Q: The target is a recombinase from Flavobacteriaceae.

Target sequence: MKLNILYTINKYKENSKGLCYITCRLTYLKKRKQFSTGIFINPLFWNSKKQQAEPLEPDVNYIKTQLSLIRQDLNQAFLFLQVKGTPFTVLDIYKKHKGEASALYLYTLYVDGKRIDTKRMIVE

Starting minibinder: MFEFEIFYDKNGLRIKDISNNNAEYIIPKISYEKAMKFVEIFGYFLKSLGEDSANPSAEIENFLEDMVYFGGDPEKLYERYKR

The two are predicted to dock like this:
């Protein structure tokens, strides 16, 4: 059984600097999970067939290195779950890559100097 | 932890990213209704990051810069960042 890792962009969703973020798509046992790598690239210099940035991209070496590290970590998560020996899904691979620590996002809203709201978002 | 302070007053909407050296992002001359729409979209974006992002710091900075860029049009920001 094989883990497939594919990097994609949506060239129609450029940010204000003309850059697109790179999405990682995991496929395992005919199920898919996508997540954002948080890496931005000029879509003109993304080579989807080679799965890498082209040399004219100013950040080419950084982008290549970061995508390689993500792929390595995902393959390590996959190996860990295989050695564990219990059935697992593509989501379990993603969760192992992401880690078990919850992320906490907090904001406080003030209107005319008065605190109106505080929101906490905890993500496992 | 990612922490923010959001201010709305006569000077507009201001978001301070406490976890990123107190960087501030300002939309001046915005109505209360539009400002609250931007805050709502920001909340949805943050929830999306916690579920599906490996590098939330870079995405947050990019989002807040784009928020200022689209400062009169929260719907364009939503369409750019919905997932």
């Amino acid at each position: 059984m094989k883990l497939n890792i594919l990097y994609t962009i949506n060239k129609y969703k450029e940010n204000s600097k003309g850059l697109c973020y790179i999405t990682c798509r995991l496929t395992y046992l005919k199920k898919r999970k996508q997540f954002s790598t948080g890496i931005f690239i000029n879509p003109l210099f993304w080579n989807s067939k080679k799965q890498q940035a082209e040399p004219l991209e100013p950040d080419v070496n950084y982008i290549k290195t970061q995508l390689s590290l993500i792929r390595q970590d995902l393959n390590q998560a996959f190996l860990f779950l295989q050695v564990k020996g219990t059935p697992f899904t593509v989501l379990d691979i993603y969760k192992k890559h992401k880690g078990e620590a919850s992320a906490l996002y907090l904001y406080t809203l003030y209107v005319d100097g008065k605190r109106i709201d505080t929101k906490r978002m905890i993500v496992e | 932890m990612f922490e923010f302070e959001i201010f709305y007053d006569k000077n507009g909407l201001r978001i301070k990213d406490i976890s990123n050296n107190n960087a501030e992002y300002i939309i001046p001359k915005i109505s209360y209704e539009k400002a609250m729409k931007f805050v709502e979209i920001f909340g949805y974006f943050l929830k999306s990051l916690g579920e599906d992002s490996a590098n939330p710091s870079a995405e947050i900075e990019n989002f807040l810069e784009d928020m200022v860029y689209f400062g009169g049009d929260p719907e364009k920001l939503y369409e750019r960042y919905k997932r």

Every structure and binding effect here, however plausible, is computed rather than measured.

The binder's Ala54, in a loop, rests against the target's Phe35 and forms a backbone hydrogen bond with its Ser36. Does A54V enhance binding?

A: Yes, it is predicted to. Valine keeps both contacts and also reaches the target's Thr37 and Lys98, probably filling space that alanine leaves empty. A54V enters the working design.

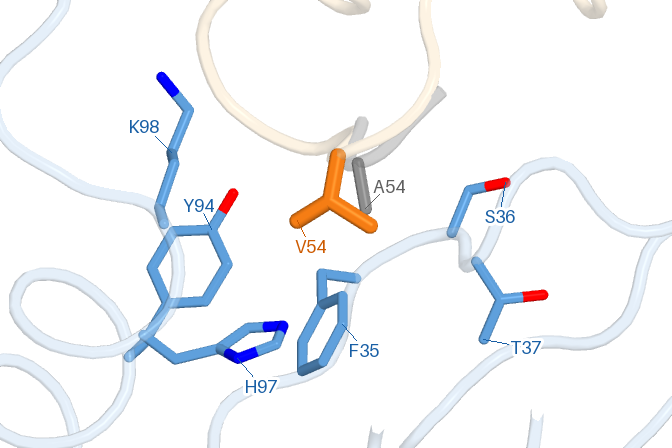
A54V, with the old side chain gray, the new one orange and target residues, including Phe35, Thr37 and Lys98, blue. Dashes in these pictures mark polar contacts in a single prediction; some don't hold up in repeat predictions, and the text doesn't count them.

Q: Val54 now lies against the target's Phe35, Thr37 and Lys98. Is V54E predicted to strengthen or weaken binding?

A: To weaken it greatly. No reliable bound structure emerges, so the reason is an inference: a site that suits a small nonpolar group may not tolerate a longer, charged one. Valine stays.

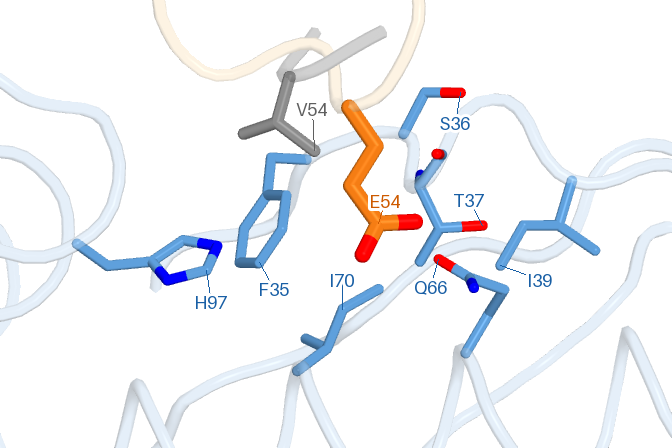
V54E laid onto the earlier design's pose, near the target's Phe35, Ser36 and Thr37.

Q: Phe2, in the binder's first strand, pairs its backbone with the target's Leu104 and Leu106 and leans on Tyr105. What happens to binding with F2Y?

A: It likely stays put. Tyrosine makes the same contacts, and its hydroxyl seems to add nothing. The mutation is not kept.

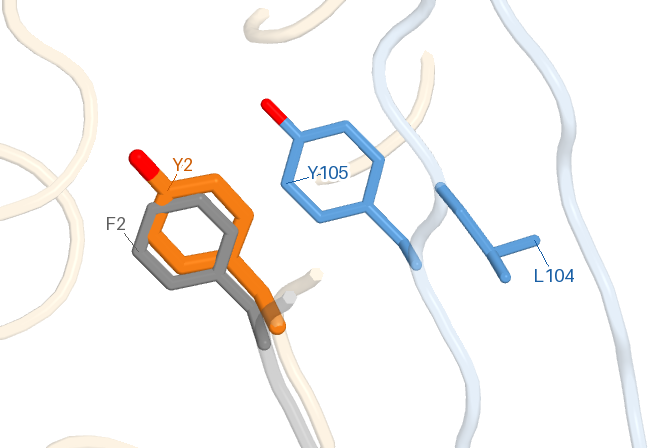
F2Y beside the target's Leu104 and Tyr105.

Q: Asn62, in the binder's second helix, hydrogen-bonds to the target's Asn15 and sits against both it and Phe40. With N62G, would the binder hold on more firmly?

A: No, far less firmly in the prediction, which yields no trustworthy complex. Glycine has no side chain to make those contacts and may also loosen the helix. Asparagine stays.

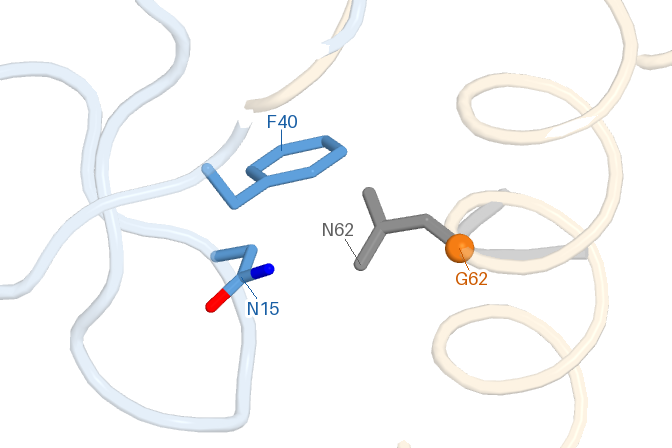
N62G near the target's Asn15 and Phe40.

Q: Next door, the binder's Glu61 has no lasting contact with the target. E61K would impair recognition. True?

A: Not true; recognition is predicted to improve. Lys61 ends up near the target's Lys17, and like charges ordinarily repel, so the contacts don't explain the gain. E61K joins the working design.

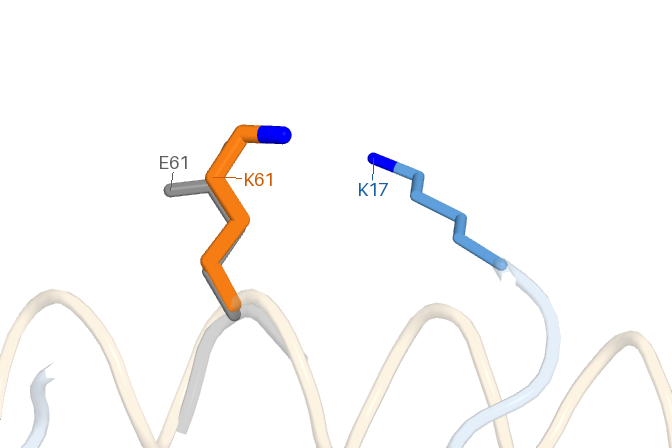
E61K near the target's Lys17.

Q: Leu49, in the binder's first helix, only grazes the target's Tyr105. What's the verdict on L49V?

A: Favorable: much stronger predicted binding. Valine has no persistent target contact, so the cause is unclear. Perhaps the smaller side chain lets neighboring parts of the binder settle better. L49V is carried forward.

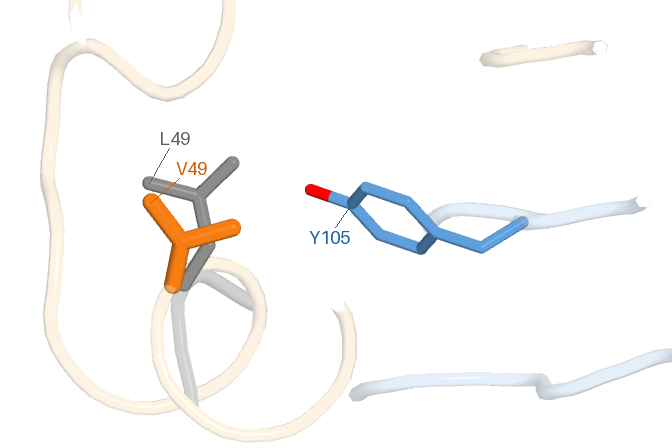
L49V near the target's Tyr105.

Q: Ile60, in the binder's second helix, also just brushes that Tyr105. Does I60L enhance binding?

A: No, predicted binding is essentially unaltered. Leucine is just as marginal a contact. The binder's Leu46 picks up the target's Tyr107 while Val54 loses the target's Lys98, shifts that may offset each other. Isoleucine stays.

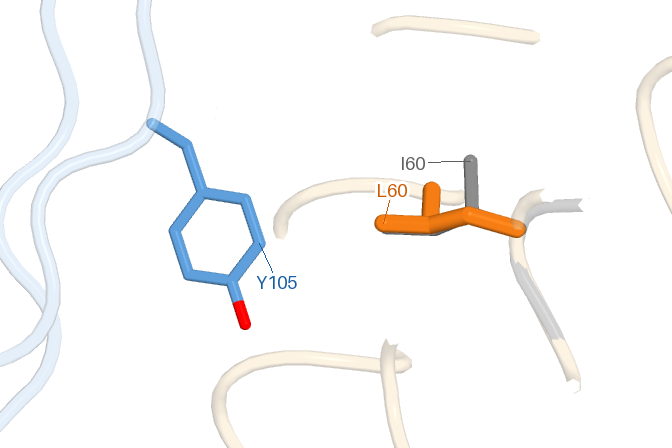
I60L near the target's Tyr105.

Q: The binder's Leu46 lies against the target's Tyr105 and Met121, Lys47 skims Met121, and Asn62 meets Asn15 and Phe40. Is L46I+K47M+N62M predicted to strengthen or weaken binding?

A: To weaken it. Ile46 keeps leucine's partners and Met47 settles onto Met121. Met62 touches the target's Asn15, Lys17 and Phe40 but gives up the hydrogen bond to Asn15. Bonds from the binder's Ser53 to the target's Tyr94, and from Arg80 to the target's Lys13 backbone, also vanish. The extra nonpolar contact may not repay these polar losses, though no single mutation can be blamed. None is kept.

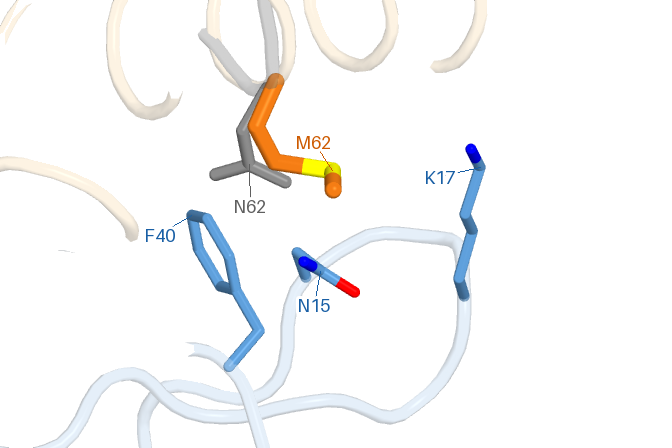
N62M among the target's Asn15, Lys17 and Phe40.

Q: Tyr69, in the binder's second helix, rests on the target's Ser16. What happens with Y69F?

A: Binding likely stays about the same. Phenylalanine rests on Ser16 too, suggesting the hydroxyl is dispensable. The working design keeps tyrosine.

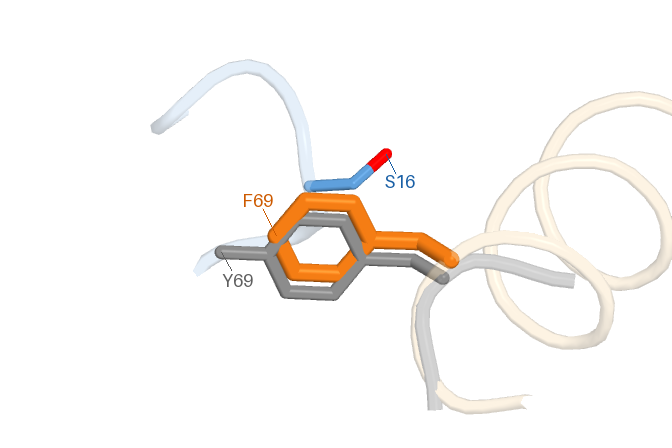
Y69F beside the target's Ser16.

Q: The binder's Phe2 and Phe4 pair with the target's strand at Leu104, Leu106 and Thr108, their rings on Tyr105 and Tyr107 respectively. Glu59, in the second helix, hydrogen-bonds to the target's Ser36 and touches Gly38. Would F2V+F4H+E59D hold on more firmly?

A: Yes, more firmly, as modelled. The backbone pairing survives and Val2 still meets Tyr105, though His4 loses Tyr107. Asp59 keeps the Ser36 bond and leaves Gly38, which the binder's Asn55 and Ala58 now touch, while its Arg83 gains a hydrogen bond to the target's Tyr21. The shorter acid may let this region sit closer, but the credit belongs to the set. All three enter the working design.

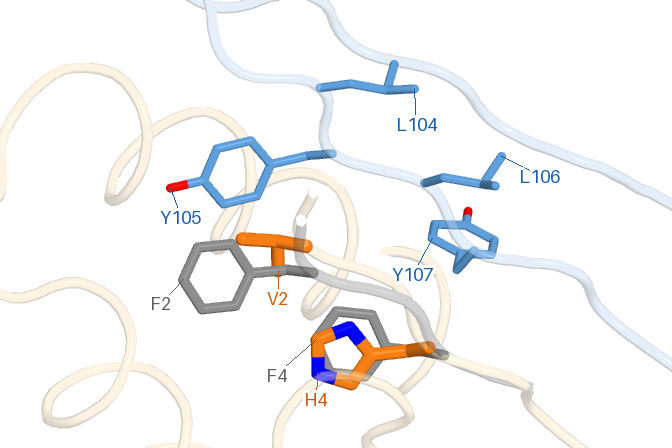
F2V and F4H along the target's Leu104, Tyr105, Leu106 and Tyr107.

Q: The binder's Asp9, in a loop, hardly reaches the target's Asp112, while Ala58 sits on Gly38 and Tyr69 on Ser16. D9S+A58D+Y69H would impair recognition. True?

A: True, according to the prediction. Each new residue keeps its predecessor's contact. The binder's Asn55 trades its contact with Gly38 for a hydrogen bond to the target's Thr37 backbone, and Lys61 moves away from the target's Lys17. A charge pressed against Gly38 could be costly, but the mutations cannot be separated. The set is dropped.

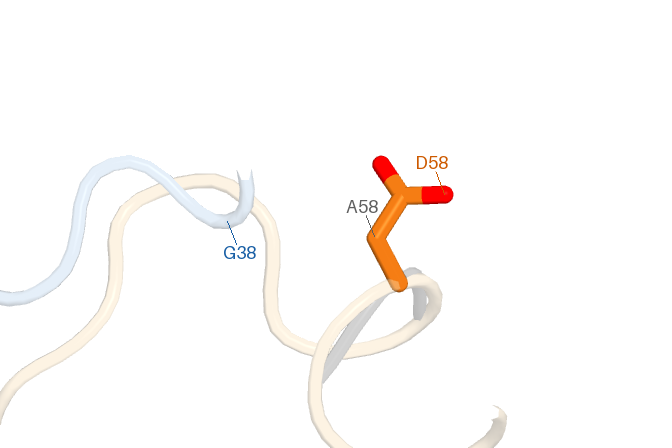
A58D beside the target's Gly38.

Q: The binder's Glu5 lies on the target's Tyr110. Asp52 forms a salt bridge with the target's Lys33 and a backbone bond with Ser36, to which Asp59 also bonds. What's the verdict on E5S+D52E+D59T?

A: Unfavorable: much weaker predicted binding. Glu52 preserves both interactions, but Ser5 scarcely reaches Tyr110 and Thr59 loses the Ser36 bond. The binder's Asn55 and Ala58 leave Gly38, and Ser53 loses its bond to the target's Tyr94, although Asp66 gains packing against the target's Ser16. The combined losses probably account for the drop, and nothing is kept.

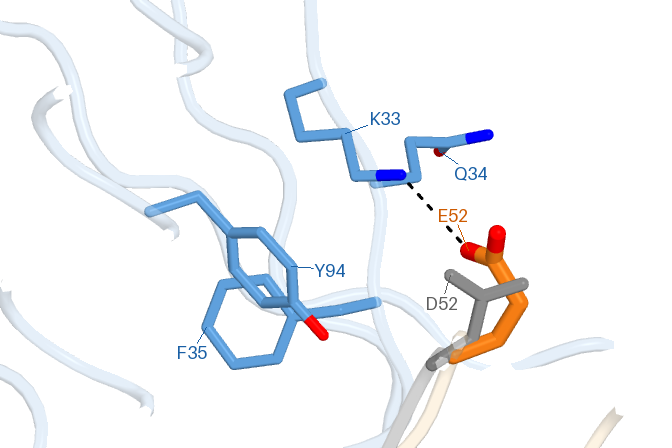
D52E near the target's Lys33, Gln34, Phe35 and Tyr94.

Q: Take the binder's Asp59 alone, with its hydrogen bond to the target's Ser36. Does D59N enhance binding?

A: No, it is predicted to reduce it. Asparagine keeps that bond, but the binder's Asn55 leaves the target's Gly38 and Arg83 loses the target's Tyr21. Since the two side chains are similar in size, the negative charge may matter, although it forms no salt bridge with the target. Aspartate stays.

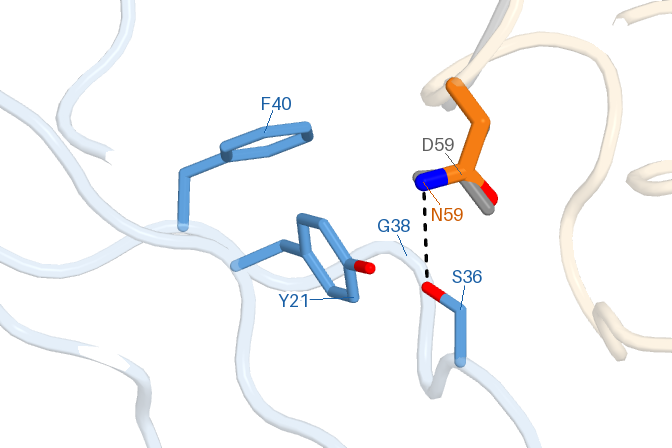
D59N among the target's Tyr21, Ser36, Gly38 and Phe40.

Q: Starting again from Asp59 and its bond to the target's Ser36, is D59Q predicted to strengthen or weaken binding?

A: To weaken it. Glutamine bonds to Ser36 and touches Gly38, as the original glutamate does, while the binder's Asn55 and Ala58 lose Gly38 and Ser53 loses the target's Tyr94. A longer side chain may hold its neighbors away, and the charge is again missing. Aspartate remains.

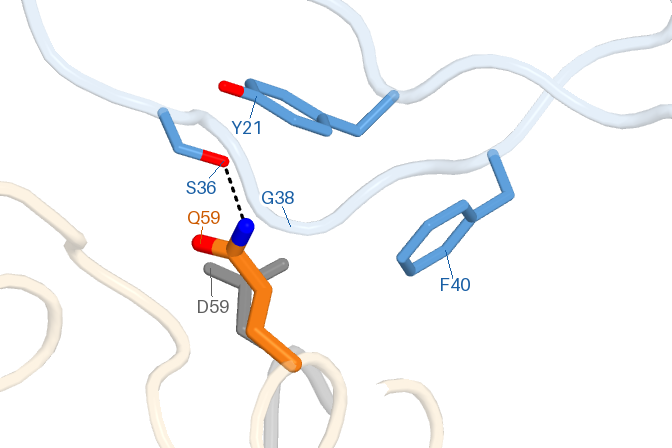
D59Q among the target's Tyr21, Ser36, Gly38 and Phe40.

Q: The binder's Glu5 rests on the target's Tyr110, Tyr8 pairs its backbone with Tyr110 and Asp112 and touches Val111, and the loop residue Asn55 meets Gly38. What happens with E5A+Y8I+N55I?

A: Binding likely falls sharply, and no dependable complex is predicted. Smaller side chains along the strand and a nonpolar branch beside Gly38 could disturb separate patches at once, but that is conjecture. The set is discarded.

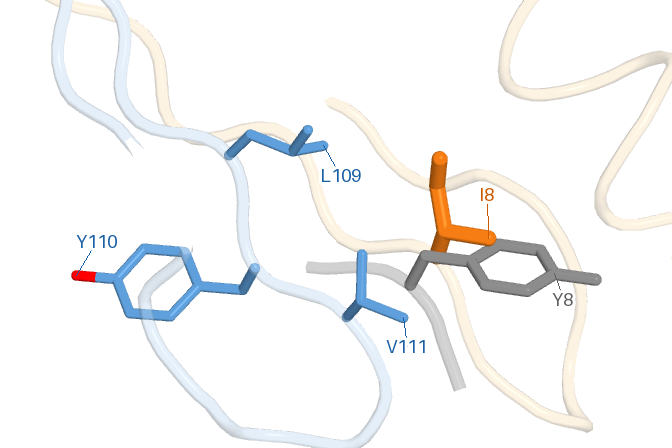
Y8I near the target's Leu109, Tyr110 and Val111.

Q: The binder's Ile6 nestles against the target's Tyr107 and Leu109 and pairs its backbone with Thr108 and Tyr110. Asn55 touches the target's Gly38, and Asp59 bonds to Ser36. Would I6V+N55S+D59Q hold on more firmly?

A: No, it is expected to hold far less firmly, with no credible bound arrangement. D59Q is unfavorable alone, and the larger drop suggests that shortening Ile6, Asn55 or both adds to the cost. None is kept.

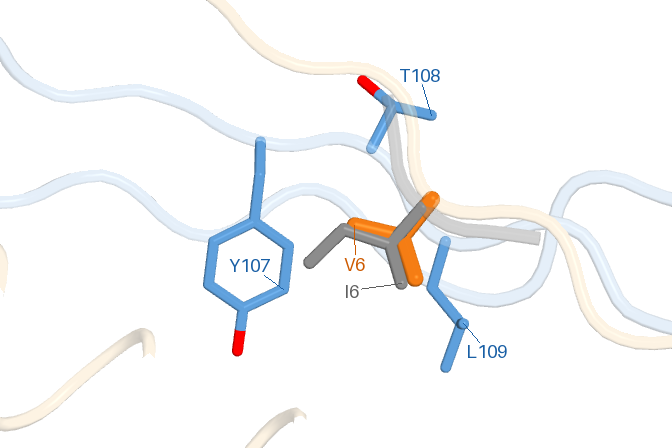
I6V near the target's Tyr107, Thr108 and Leu109.

Q: Which design comes out best overall?

A: The one carrying F2V+F4H+L49V+A54V+E59D+E61K. It has a confidently modelled interface and is predicted to bind far better than the start.

Final sequence: MVEHEIFYDKNGLRIKDISNNNAEYIIPKISYEKAMKFVEIFGYFLKSVGEDSVNPSADIKNFLEDMVYFGGDPEKLYERYKR

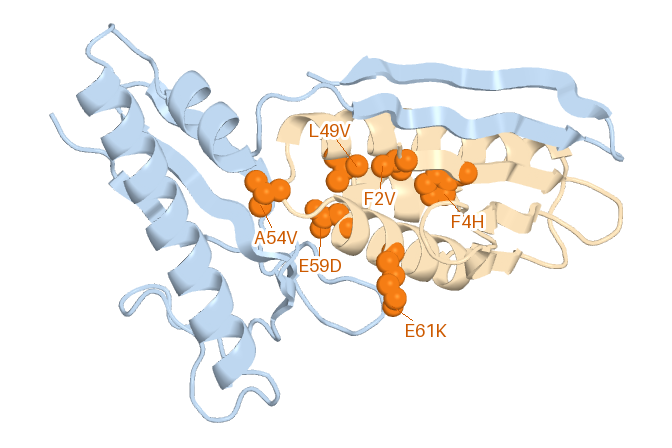
The final complex, with the target pale blue, the binder pale orange and side chains that differ from the start as orange spheres.

Q: What does this target want from a binder?

A: The predictions favor a strand, binder residues 2 to 8, paired with the target's Leu104 through Asp112. Aromatic rings like phenylalanine's are not required at 2 and 4. Glu5, Ile6 and Tyr8 seem worth keeping, though they change only in combinations.

Around the target's Lys33 to Gly38, the predictions favor an acid at binder position 52, a compact nonpolar valine at 54 and a short, charged aspartate at 59, with Asn55 and Ala58 close against Gly38. At 62 they favor asparagine, which can hydrogen-bond to the target's Asn15, while either tyrosine or phenylalanine serves at 69. Val49 and Lys61 help for reasons the contacts leave open.

They disfavor glutamate at 54, glycine at 62 and neutral amides at 59, and they caution against combinations that trim the strand's side chains while disturbing the fit around the target's Gly38.